# Designing a minibinder against a Providencia stuartii epimerase/dehydratase

The target was an NAD-dependent epimerase/dehydratase family protein from Providencia stuartii, possibly a single domain of it. The site combined its N-terminal strand with neighbouring helices and loops.

Target sequence: MVFYIQTVFDISLHAGENITLPPDLERKFDYKGDHAVYVISKNTAVELIEHYHEEYGLKKFIFRLPTIYNYSPYHFYYPNGVKTKRPLYQMIEKAKLGEDIELWGNPNYAKDMVYVDDFSQMLCKAATVENITKGFYNIGTGIPVTLQEQIETIIDVFSPTEKKSKIIFRPEKPYGGGFLMDVSNAKNQFRYSPKFSCRDLFEAYKKGMSLDRFDSLRKK

Starting binder, 66 residues: GDDDDDDIEEKKFAEALAATILENMKEELSKTDKDYTVKIELLFFKSNNKLYPDMLIFVDEKPKKN

Modelled complex:
């Protein structure tokens, strides 16, 4: 049995402010820009898997992945070759210091925030289902988390009690977007039941960071 | 040089995610009455000087547990 992890970018042009994406959407993506070749390559892999399913009876599930949340000690990435702290870790660092955190765009813009343990649950539930090998399944919780809720949760988890960060609203600044995922077919077909809230996610990050603090002081 | 160091960090990020998924799946599937084999193939695609992960997960049920 094969599980293939498709990107949500294959349907990214269906996305918008508070628009929930069904799992059965037609592909609609930008043929220009940095993601085009990536999306085309993954779409080709999906077509090959579908061919092997139809021709040879390959058992398969195709999961469309938005942003997945997993704590990692690798806090940096390299856009255009420049070492840059990942935006989530930058926000957590500001919260730890009690520094003001800017909220850009609409505070009520929501996204799905799925923790790695819920993603792993969906895969395990799918693995144990005897007769379902059709269609796409969205990875997610199906629960919208607004941008304001995300930042408030980061502050609650990470800020010192005596010096909590304040939110500075910048509605004129652009927000990069996010994805809301309809997971109802996974819930109905293999009893997927997400268990990790936005708060549980950030508590897990806090634990991971505390364990790594000692290790990073000994390295270098 | 320099691009190789960038690629190493991005690979480690993706490898940490894959390792967590694998560990979680093995633990959860071990609670069933069947034996499962889980394998994750993590490949990397480079386009426009960016490193993209590609993930395949293989799950097989063993006929007998002992």
């Amino acid at each position: 049995m094969v599980f293939y992890i498709q990107t949500v970018f294959d349907i990214s042009l269906h996305a918008g402010e508070n628009i929930t994406l069904p799992p059965d959407l037609e592909r609609k993506f930008d043929y220009k820009g940095d993601h085009a070749v990536y999306v085309i390559s993954k779409n080709t892999a999906v077509e090959l898997i579908e061919h092997y399913h139809e021709e040879y009876g390959l058992k398969k599930f195709i999961f469309r992945l938005p942003t997945i949340y997993n704590y990692s000690p690798y806090h940096f990435y390299y856009p255009n070759g420049v070492k840059t702290k990942r935006p989530l870790y930058q926000m957590i660092e500001k919260a730890k210091l009690g520094e003001d955190i800017e909220l850009w765009g609409n505070p009520n813009y929501a996204k799905d925030m799925v923790y790695v343990d819920d993603f792993s649950q969906m895969l395990c539930k799918a693995a144990t289902v005897e007769n379902i090998t059709k269609g796409f399944y969205n990875i997610g919780t199906g629960i919208p988390v607004t941008l304001q809720e995300q930042i408030e949760t980061i502050i609650d988890v990470f800020s010192p009690t005596e010096k909590k960060s304040k939110i500075i609203f910048r509605p004129e600044k652009p927000y990069g977007g996010g994805f809301l995922m309809d997971v109802s077919n996974a819930k109905n077909q293999f009893r997927y039941s997400p268990k990790f809230s936005c708060r549980d996610l950030f508590e897990a990050y806090k634990k991971g960071m505390s364990l790594d603090r000692f290790d990073s002081l000994r390295k270098k | 040089g320099d691009d190789d160091d960038d690629d190493i960090e991005e690979k480690k990020f993706a490898e940490a995610l894959a390792a967590t998924i694998l560990e979680n799946m093995k633990e959860e599937l071990s609670k069933t009455d069947k034996d499962y084999t889980v394998k994750i193939e993590l490949l990397f695609f480079k386009s426009n000087n960016k490193l993209y992960p590609d993930m395949l997960i293989f799950v097989d049920e063993k006929p007998k547990k002992n």

The binder's helix ran from target Tyr74 and Tyr78 to Cys124, while its second strand paired with the target's N-terminal strand. All structures and outcomes here came from computational prediction, not from experiment.

Each variant was built on, and compared with, the best design so far, called the reference. Replaced residues always belong to the binder.

## 1. Leu17Met, Leu29Ile, Phe45Leu and Leu56Arg

In the helix, Leu17 rested on target Ile68, Asn70 and Val116, and Leu29 on Cys124. In the strands, Phe45 grazed target Val37, Tyr38 and Ser41, and Leu56 lay against Tyr4.

The modelled interaction got weaker, so the reference stayed. Met17 and Arg56 kept the same partners and Leu45 settled on target Tyr38, but Ile29 lost Cys124. That loss may have contributed, although the four effects could not be separated.

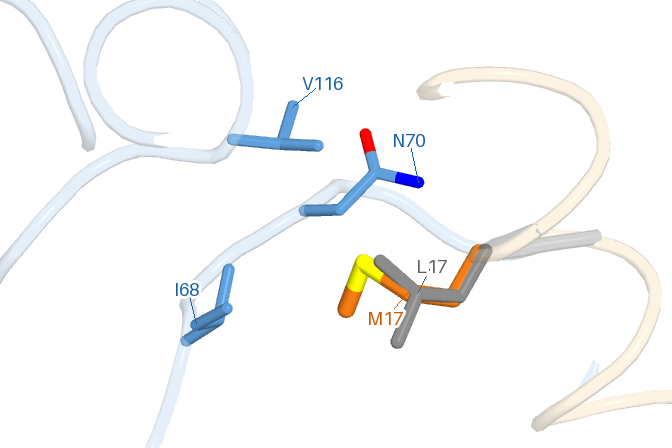
Leu17Met beside target Ile68, Asn70 and Val116, with the old side chain gray, the new one orange and target residues blue. In every panel, a dashed line is a polar contact in that particular model; the description keeps to bonds found in a majority of the models.

## 2. Thr20Gln, Glu28Ile, Ile57Val and Val59Trp

Helix residues Thr20 and Glu28 touched target Asn70 and Val116, and Cys124, respectively. On the pairing strand, Ile57 covered target Phe3 and Ile5, and Val59 met Phe3.

This variant was expected to be a weaker binder and was dropped. Gln20 hydrogen-bonded to target Arg213, Ile28 added Ser120, and Trp59 reached Met1 and Ala127. However, the shorter Val57 lost target Ile5, and binder Leu17 left Ile68 and Asn70. The lost packing may have outweighed the gains.

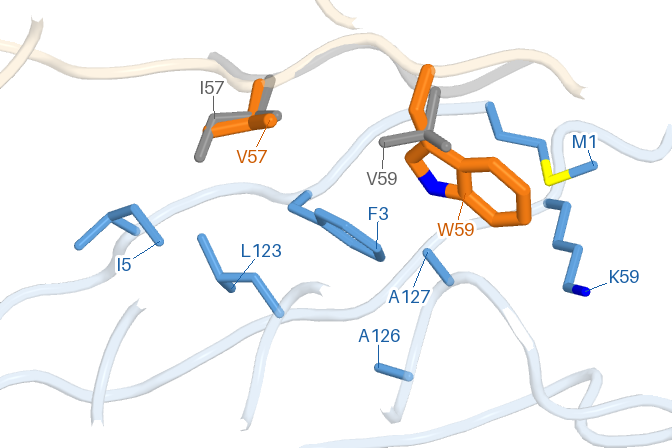
Val59Trp and Ile57Val with target Met1, Phe3, Ile5, Leu123 and Ala127.

## 3. Ala16Val and Ile21Trp

Both positions lay in the helix, Ala16 against target Tyr74 and Ile21 against Phe119.

The pair was predicted to be severely harmful and was discarded. Val16 touched target Ser72, Pro73, Tyr74 and Phe214, and Trp21 retained Phe119, so the contacts did not explain the drop. Valine's β-branched side chain suits helices poorly, and tryptophan may have been too bulky.

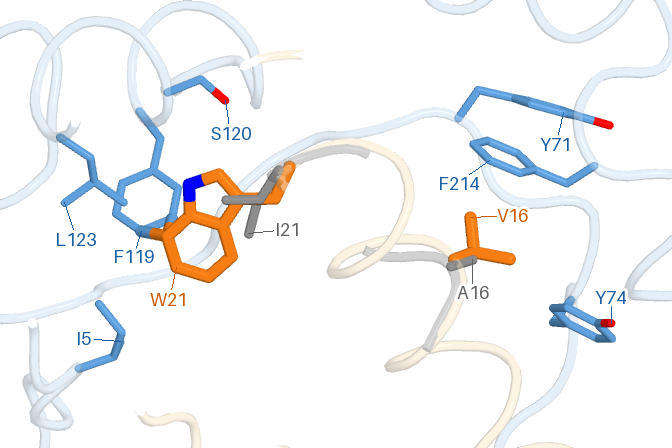
Ala16Val and Ile21Trp with target Tyr74, Phe119, Leu123 and Phe214.

## 4. Glu10Phe and Leu56Gln

Glu10, in the helix, formed a salt bridge with target Arg86, while strand residue Leu56 leaned on Tyr4.

The modelled interaction was about unchanged, and the reference stood. Phe10 only brushed target Arg86, and Gln56 still covered Tyr4. The salt bridge seemed dispensable, though new contacts from the binder's N-terminus to target Tyr78 and Gly81 may have compensated.

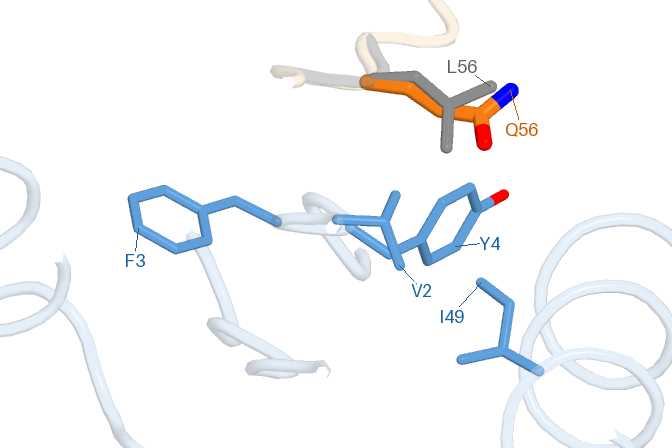
Leu56Gln beside target Val2, Phe3, Tyr4 and Ile49.

## 5. Glu10Leu and Thr20Tyr

These helix replacements removed Glu10, the partner of target Arg86, and Thr20, which sat against Asn70 and Val116.

Together they were predicted to be harmless, but were not adopted. Leu10 hardly reached target Arg86, while Tyr20 contacted Val116 and Phe214 and hydrogen-bonded to Asp117. Binder Leu17 again lost target Ile68 and Asn70, suggesting that a larger residue at position 20 traded one set of contacts for another.

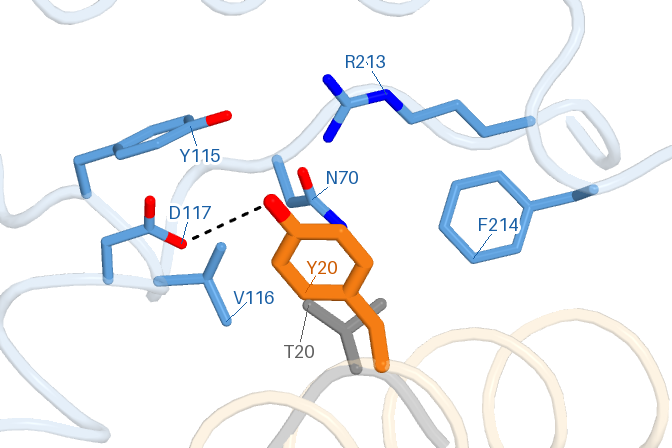
Thr20Tyr with target Asn70, Val116, Asp117 and Phe214.

## 6. Phe13Tyr, Ile21Leu, Ser47Thr and Leu56Val

In the helix, Phe13 touched target Ser72, Tyr74 and Arg86, and Ile21 touched Phe119. In the strands, Ser47 met target Val37 and Leu56 met Tyr4.

Predicted binding stayed about level, leaving the reference in place. Every position kept its partners, as might be expected of conservative replacements, and Leu21 also reached target Ser120 and Leu123.

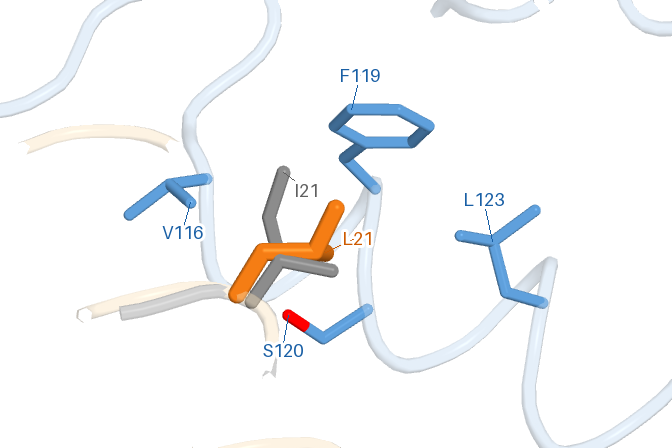
Ile21Leu with target Val116, Phe119, Ser120 and Leu123.

## 7. Phe45Leu, Ser47Thr, Asp54Ser and Leu56Thr

All four lay in the strands. Phe45 skimmed target Val37, Tyr38 and Ser41, Ser47 touched Val37, and Leu56 touched Tyr4. Asp54 hydrogen-bonded to target Tyr4 and formed a salt bridge with Lys42.

The modelled interaction got stronger, and this variant became the reference. Leu45 nestled against target Val37 and Tyr38, Ser54 hydrogen-bonded to Lys42, and both threonines kept their predecessors' partners. Binder Tyr52 and Pro53 gained hydrogen bonds to target His35 and Tyr38, respectively, as they had in variant 6 without benefit. Closer packing and threonine's preference for strands may have helped, but no replacement was isolated.

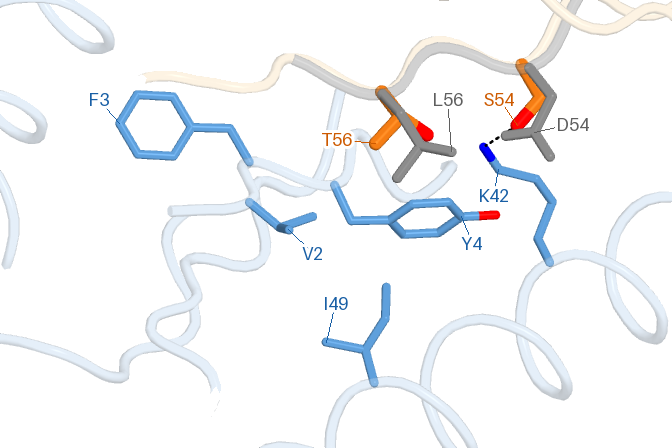
Leu56Thr and Asp54Ser with target Val2, Tyr4, Lys42 and Ile49.

## 8. Glu9Asp and Ala16Leu

In the new reference's helix, Glu9 touched target Tyr74 and hydrogen-bonded to Tyr78. Ala16 made only glancing contact with target Asn70, Ser72 and Leu217.

No real change in binding was predicted, so neither replacement was kept. The shorter Asp9 largely withdrew from the tyrosines, and Leu16 met target Ser72. Position 16 could apparently accept a larger side chain, at least one that favors helices.

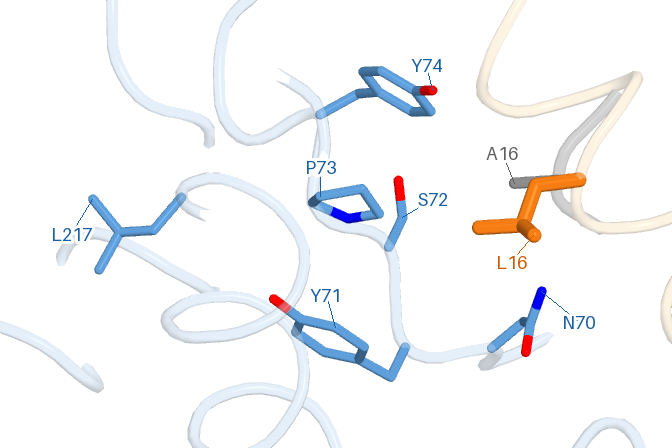
Ala16Leu with target Asn70, Ser72, Tyr74 and Leu217.

## 9. Ala16Ile, Met25Lys, Leu29Thr and Leu45Phe

Along the helix, Ala16 grazed target Asn70, Ser72 and Leu217, Met25 covered Leu123 and Cys124, and Leu29 touched Cys124. Strand residue Leu45 lay on target Val37 and Tyr38.

A much weaker binder was expected, and the variant was set aside. The binder shifted, Lys25 and Thr29 largely abandoned the target's Leu123–Cys124 patch, and Phe45 exchanged Val37 for Ser41. Ile16 touched target Asn70, Ser72 and Phe214. Polar residues on a hydrophobic patch were a plausible cause, as was another β-branched residue at position 16.

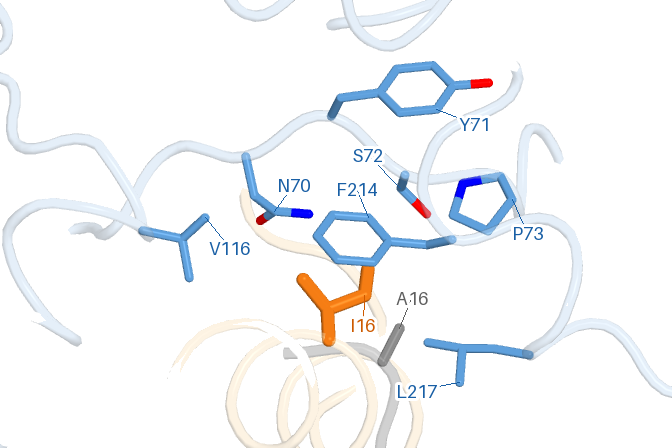
Ala16Ile with target Asn70, Ser72, Phe214 and Leu217.

## 10. Glu15Leu and Ile21Leu

Glu15 had no stable partner on the target, whereas Ile21, further along the helix, contacted target Phe119.

These replacements were predicted to be harmless and were not retained. Leu15 also stayed clear of the target. Leu21 again added target Ser120 and Leu123, suggesting that extra packing here brought little.

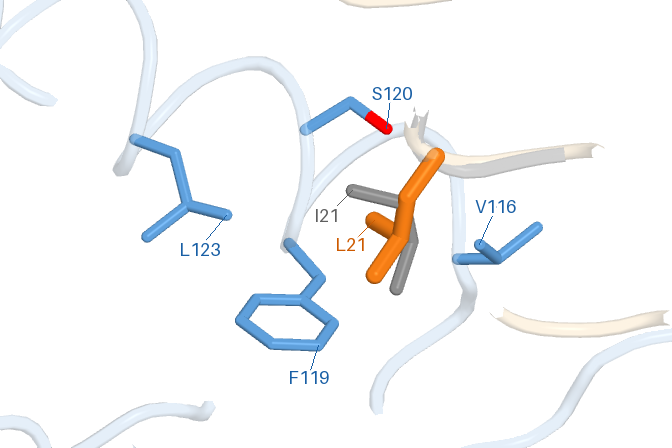
Ile21Leu beside target Phe119, Ser120 and Leu123.

## 11. Asp5Pro and Phe13Arg

Asp5, near the start of the helix, made no lasting target contact. Phe13 lay against target Ser72, Tyr74 and Arg86.

The pair was predicted to be helpful and was carried into a new reference. Pro5 rested on target Tyr78, whose backbone gained a hydrogen bond from binder Asp6. Arg13 kept target Tyr74 and hydrogen-bonded to the Phe76 backbone, despite approaching the like-charged Arg86, which lost its salt bridge to binder Glu10. Proline suits a helix's first turn and arginine can both pack and donate hydrogen bonds, so either might have contributed.

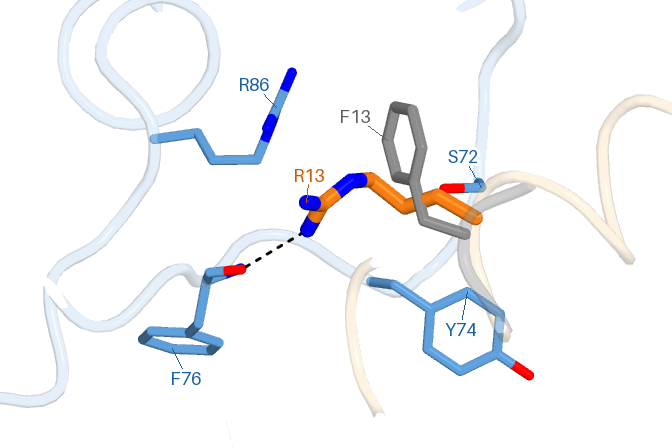
Phe13Arg with target Ser72, Tyr74, Phe76 and Arg86.

## 12. Ile21Thr and Thr56Val

Helix residue Ile21 touched target Phe119, and strand residue Thr56 touched Tyr4.

The modelled interaction held roughly steady, and the reference was retained. Both new residues kept those partners. Position 21 evidently tolerated a smaller, more polar residue, and the hydroxyl of Thr56 appeared unnecessary.

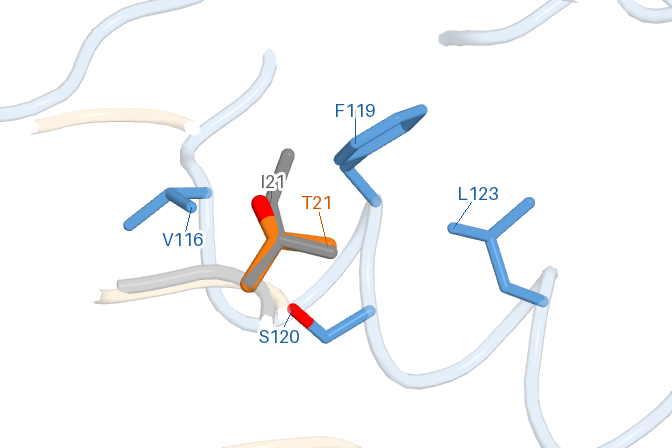
Ile21Thr with target Val116, Phe119, Ser120 and Leu123.

## 13. Leu17Met, Met25Gln, Glu28Gln and Phe58Leu

In the helix, Leu17 contacted target Ile68, Asn70 and Val116, Met25 contacted Leu123 and Cys124, and Glu28 contacted Cys124. Strand residue Phe58 covered target Val2.

This combination was predicted to be harmful and went no further. Met17 and Leu58 kept their partners, and Gln28 added target Ser120. Gln25 hydrogen-bonded to the target's Ser120 backbone but lost Cys124, and binder Arg13 lost its bond to Phe76. Polarity at position 25 was again a suspect, as was the flexible Met17, shared with variant 1.

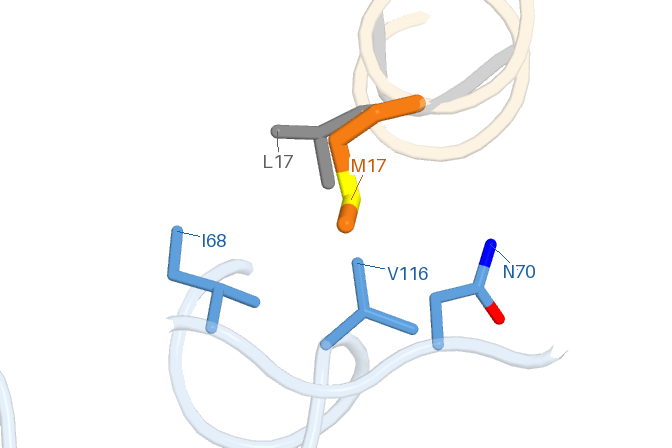
Leu17Met with target Ile68, Asn70 and Val116.

## 14. Lys12Val and Tyr36Asn

Lys12, in the helix, lay along target Tyr74, while Tyr36, in the first strand, rested on Thr128.

The modelled interaction became weaker, and both replacements were dropped. Val12 touched target Pro73, Tyr74 and Leu217, but Asn36 lost hold of the target, and binder Arg13 left Tyr74 and Phe76. Removing the aromatic ring or disturbing Arg13 could account for the result.

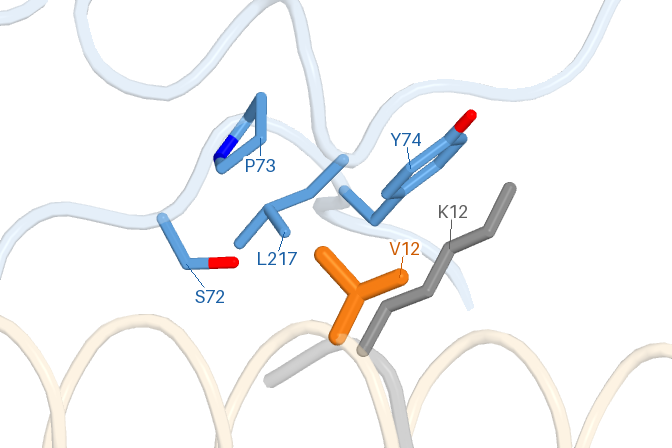
Lys12Val with target Ser72, Pro73, Tyr74 and Leu217.

## 15. Asp6Ala and Glu9Met

Early in the helix, Asp6 touched target Tyr78 and hydrogen-bonded to its backbone. Glu9 only skirted target Tyr74, His75, Phe76 and Tyr78.

The variant was expected to bind about as well as the reference, which stayed. Ala6 kept the packing without the hydrogen bond, and Met9 lay against target Tyr74, Phe76 and Tyr78. Gains and losses may have cancelled.

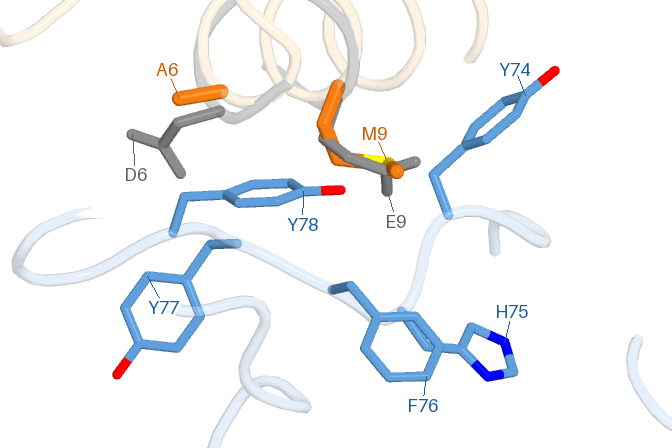
Glu9Met and Asp6Ala with target Tyr74, Phe76 and Tyr78.

## 16. Glu9Met and Asn48Pro

Helix residue Glu9 lightly touched the target loop from Tyr74 to Tyr78. Asn48, in a binder loop, hydrogen-bonded to the backbone of target Asp34.

The predicted effect was neutral, and the reference remained. Met9 contacted only target Tyr78. Pro48 lost the hydrogen bond, but binder Thr47 and Asn49 formed their own to target Asp34, which probably compensated.

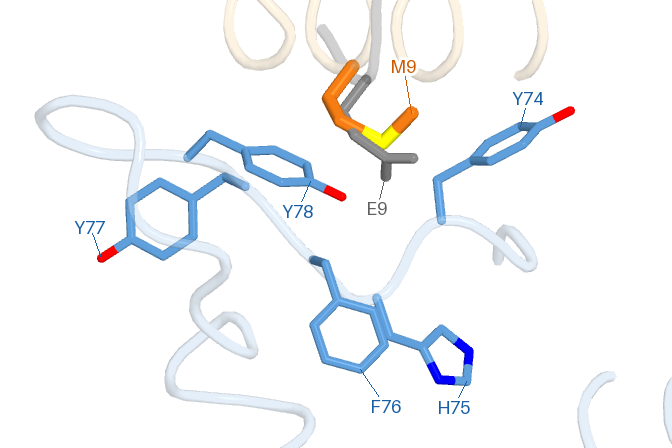
Glu9Met beside target Tyr74, His75, Phe76 and Tyr78.

## What the target wants from a binder

The best design was variant 11, carrying Asp5Pro, Phe13Arg, Phe45Leu, Ser47Thr, Asp54Ser and Leu56Thr. It was expected to bind more strongly than the starting design, and its interface was modelled with confidence.

Final sequence: GDDDPDDIEEKKRAEALAATILENMKEELSKTDKDYTVKIELLFLKTNNKLYPSMTIFVDEKPKKN

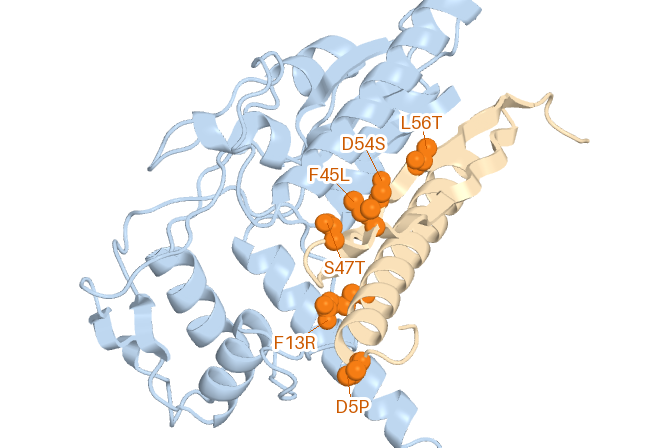
The final complex, with the target pale blue, the binder pale orange and side chains that differ from the start as orange spheres.

The predictions favored a strand paired with the target's N-terminus, with binder Met55, Ile57 and Val59 bonding to the backbone of Ile5, Phe3 and Met1. Beside it, they favored Leu45 and Thr47 on target Val37, Tyr52 on His35 and Tyr38, and a small polar Ser54 at Lys42.

Along the helix, they favored hydrophobic Leu17 on target Ile68 and Val116, and Met25 and Leu29 around Cys124. Binder Asn24, never varied, supplied hydrogen bonds to target Asp117 and Ser120. Pro5 and Arg13 together suited the target's Tyr74–Tyr78 loop, while binder positions 9, 10 and 56 accepted varied chemistry.

The predictions argued against β-branched residues at binder position 16, tryptophan at 21, polar residues at 25, and giving up Leu17, Leu29 or Tyr36. Because every variant combined replacements, these remain inferences about individual positions.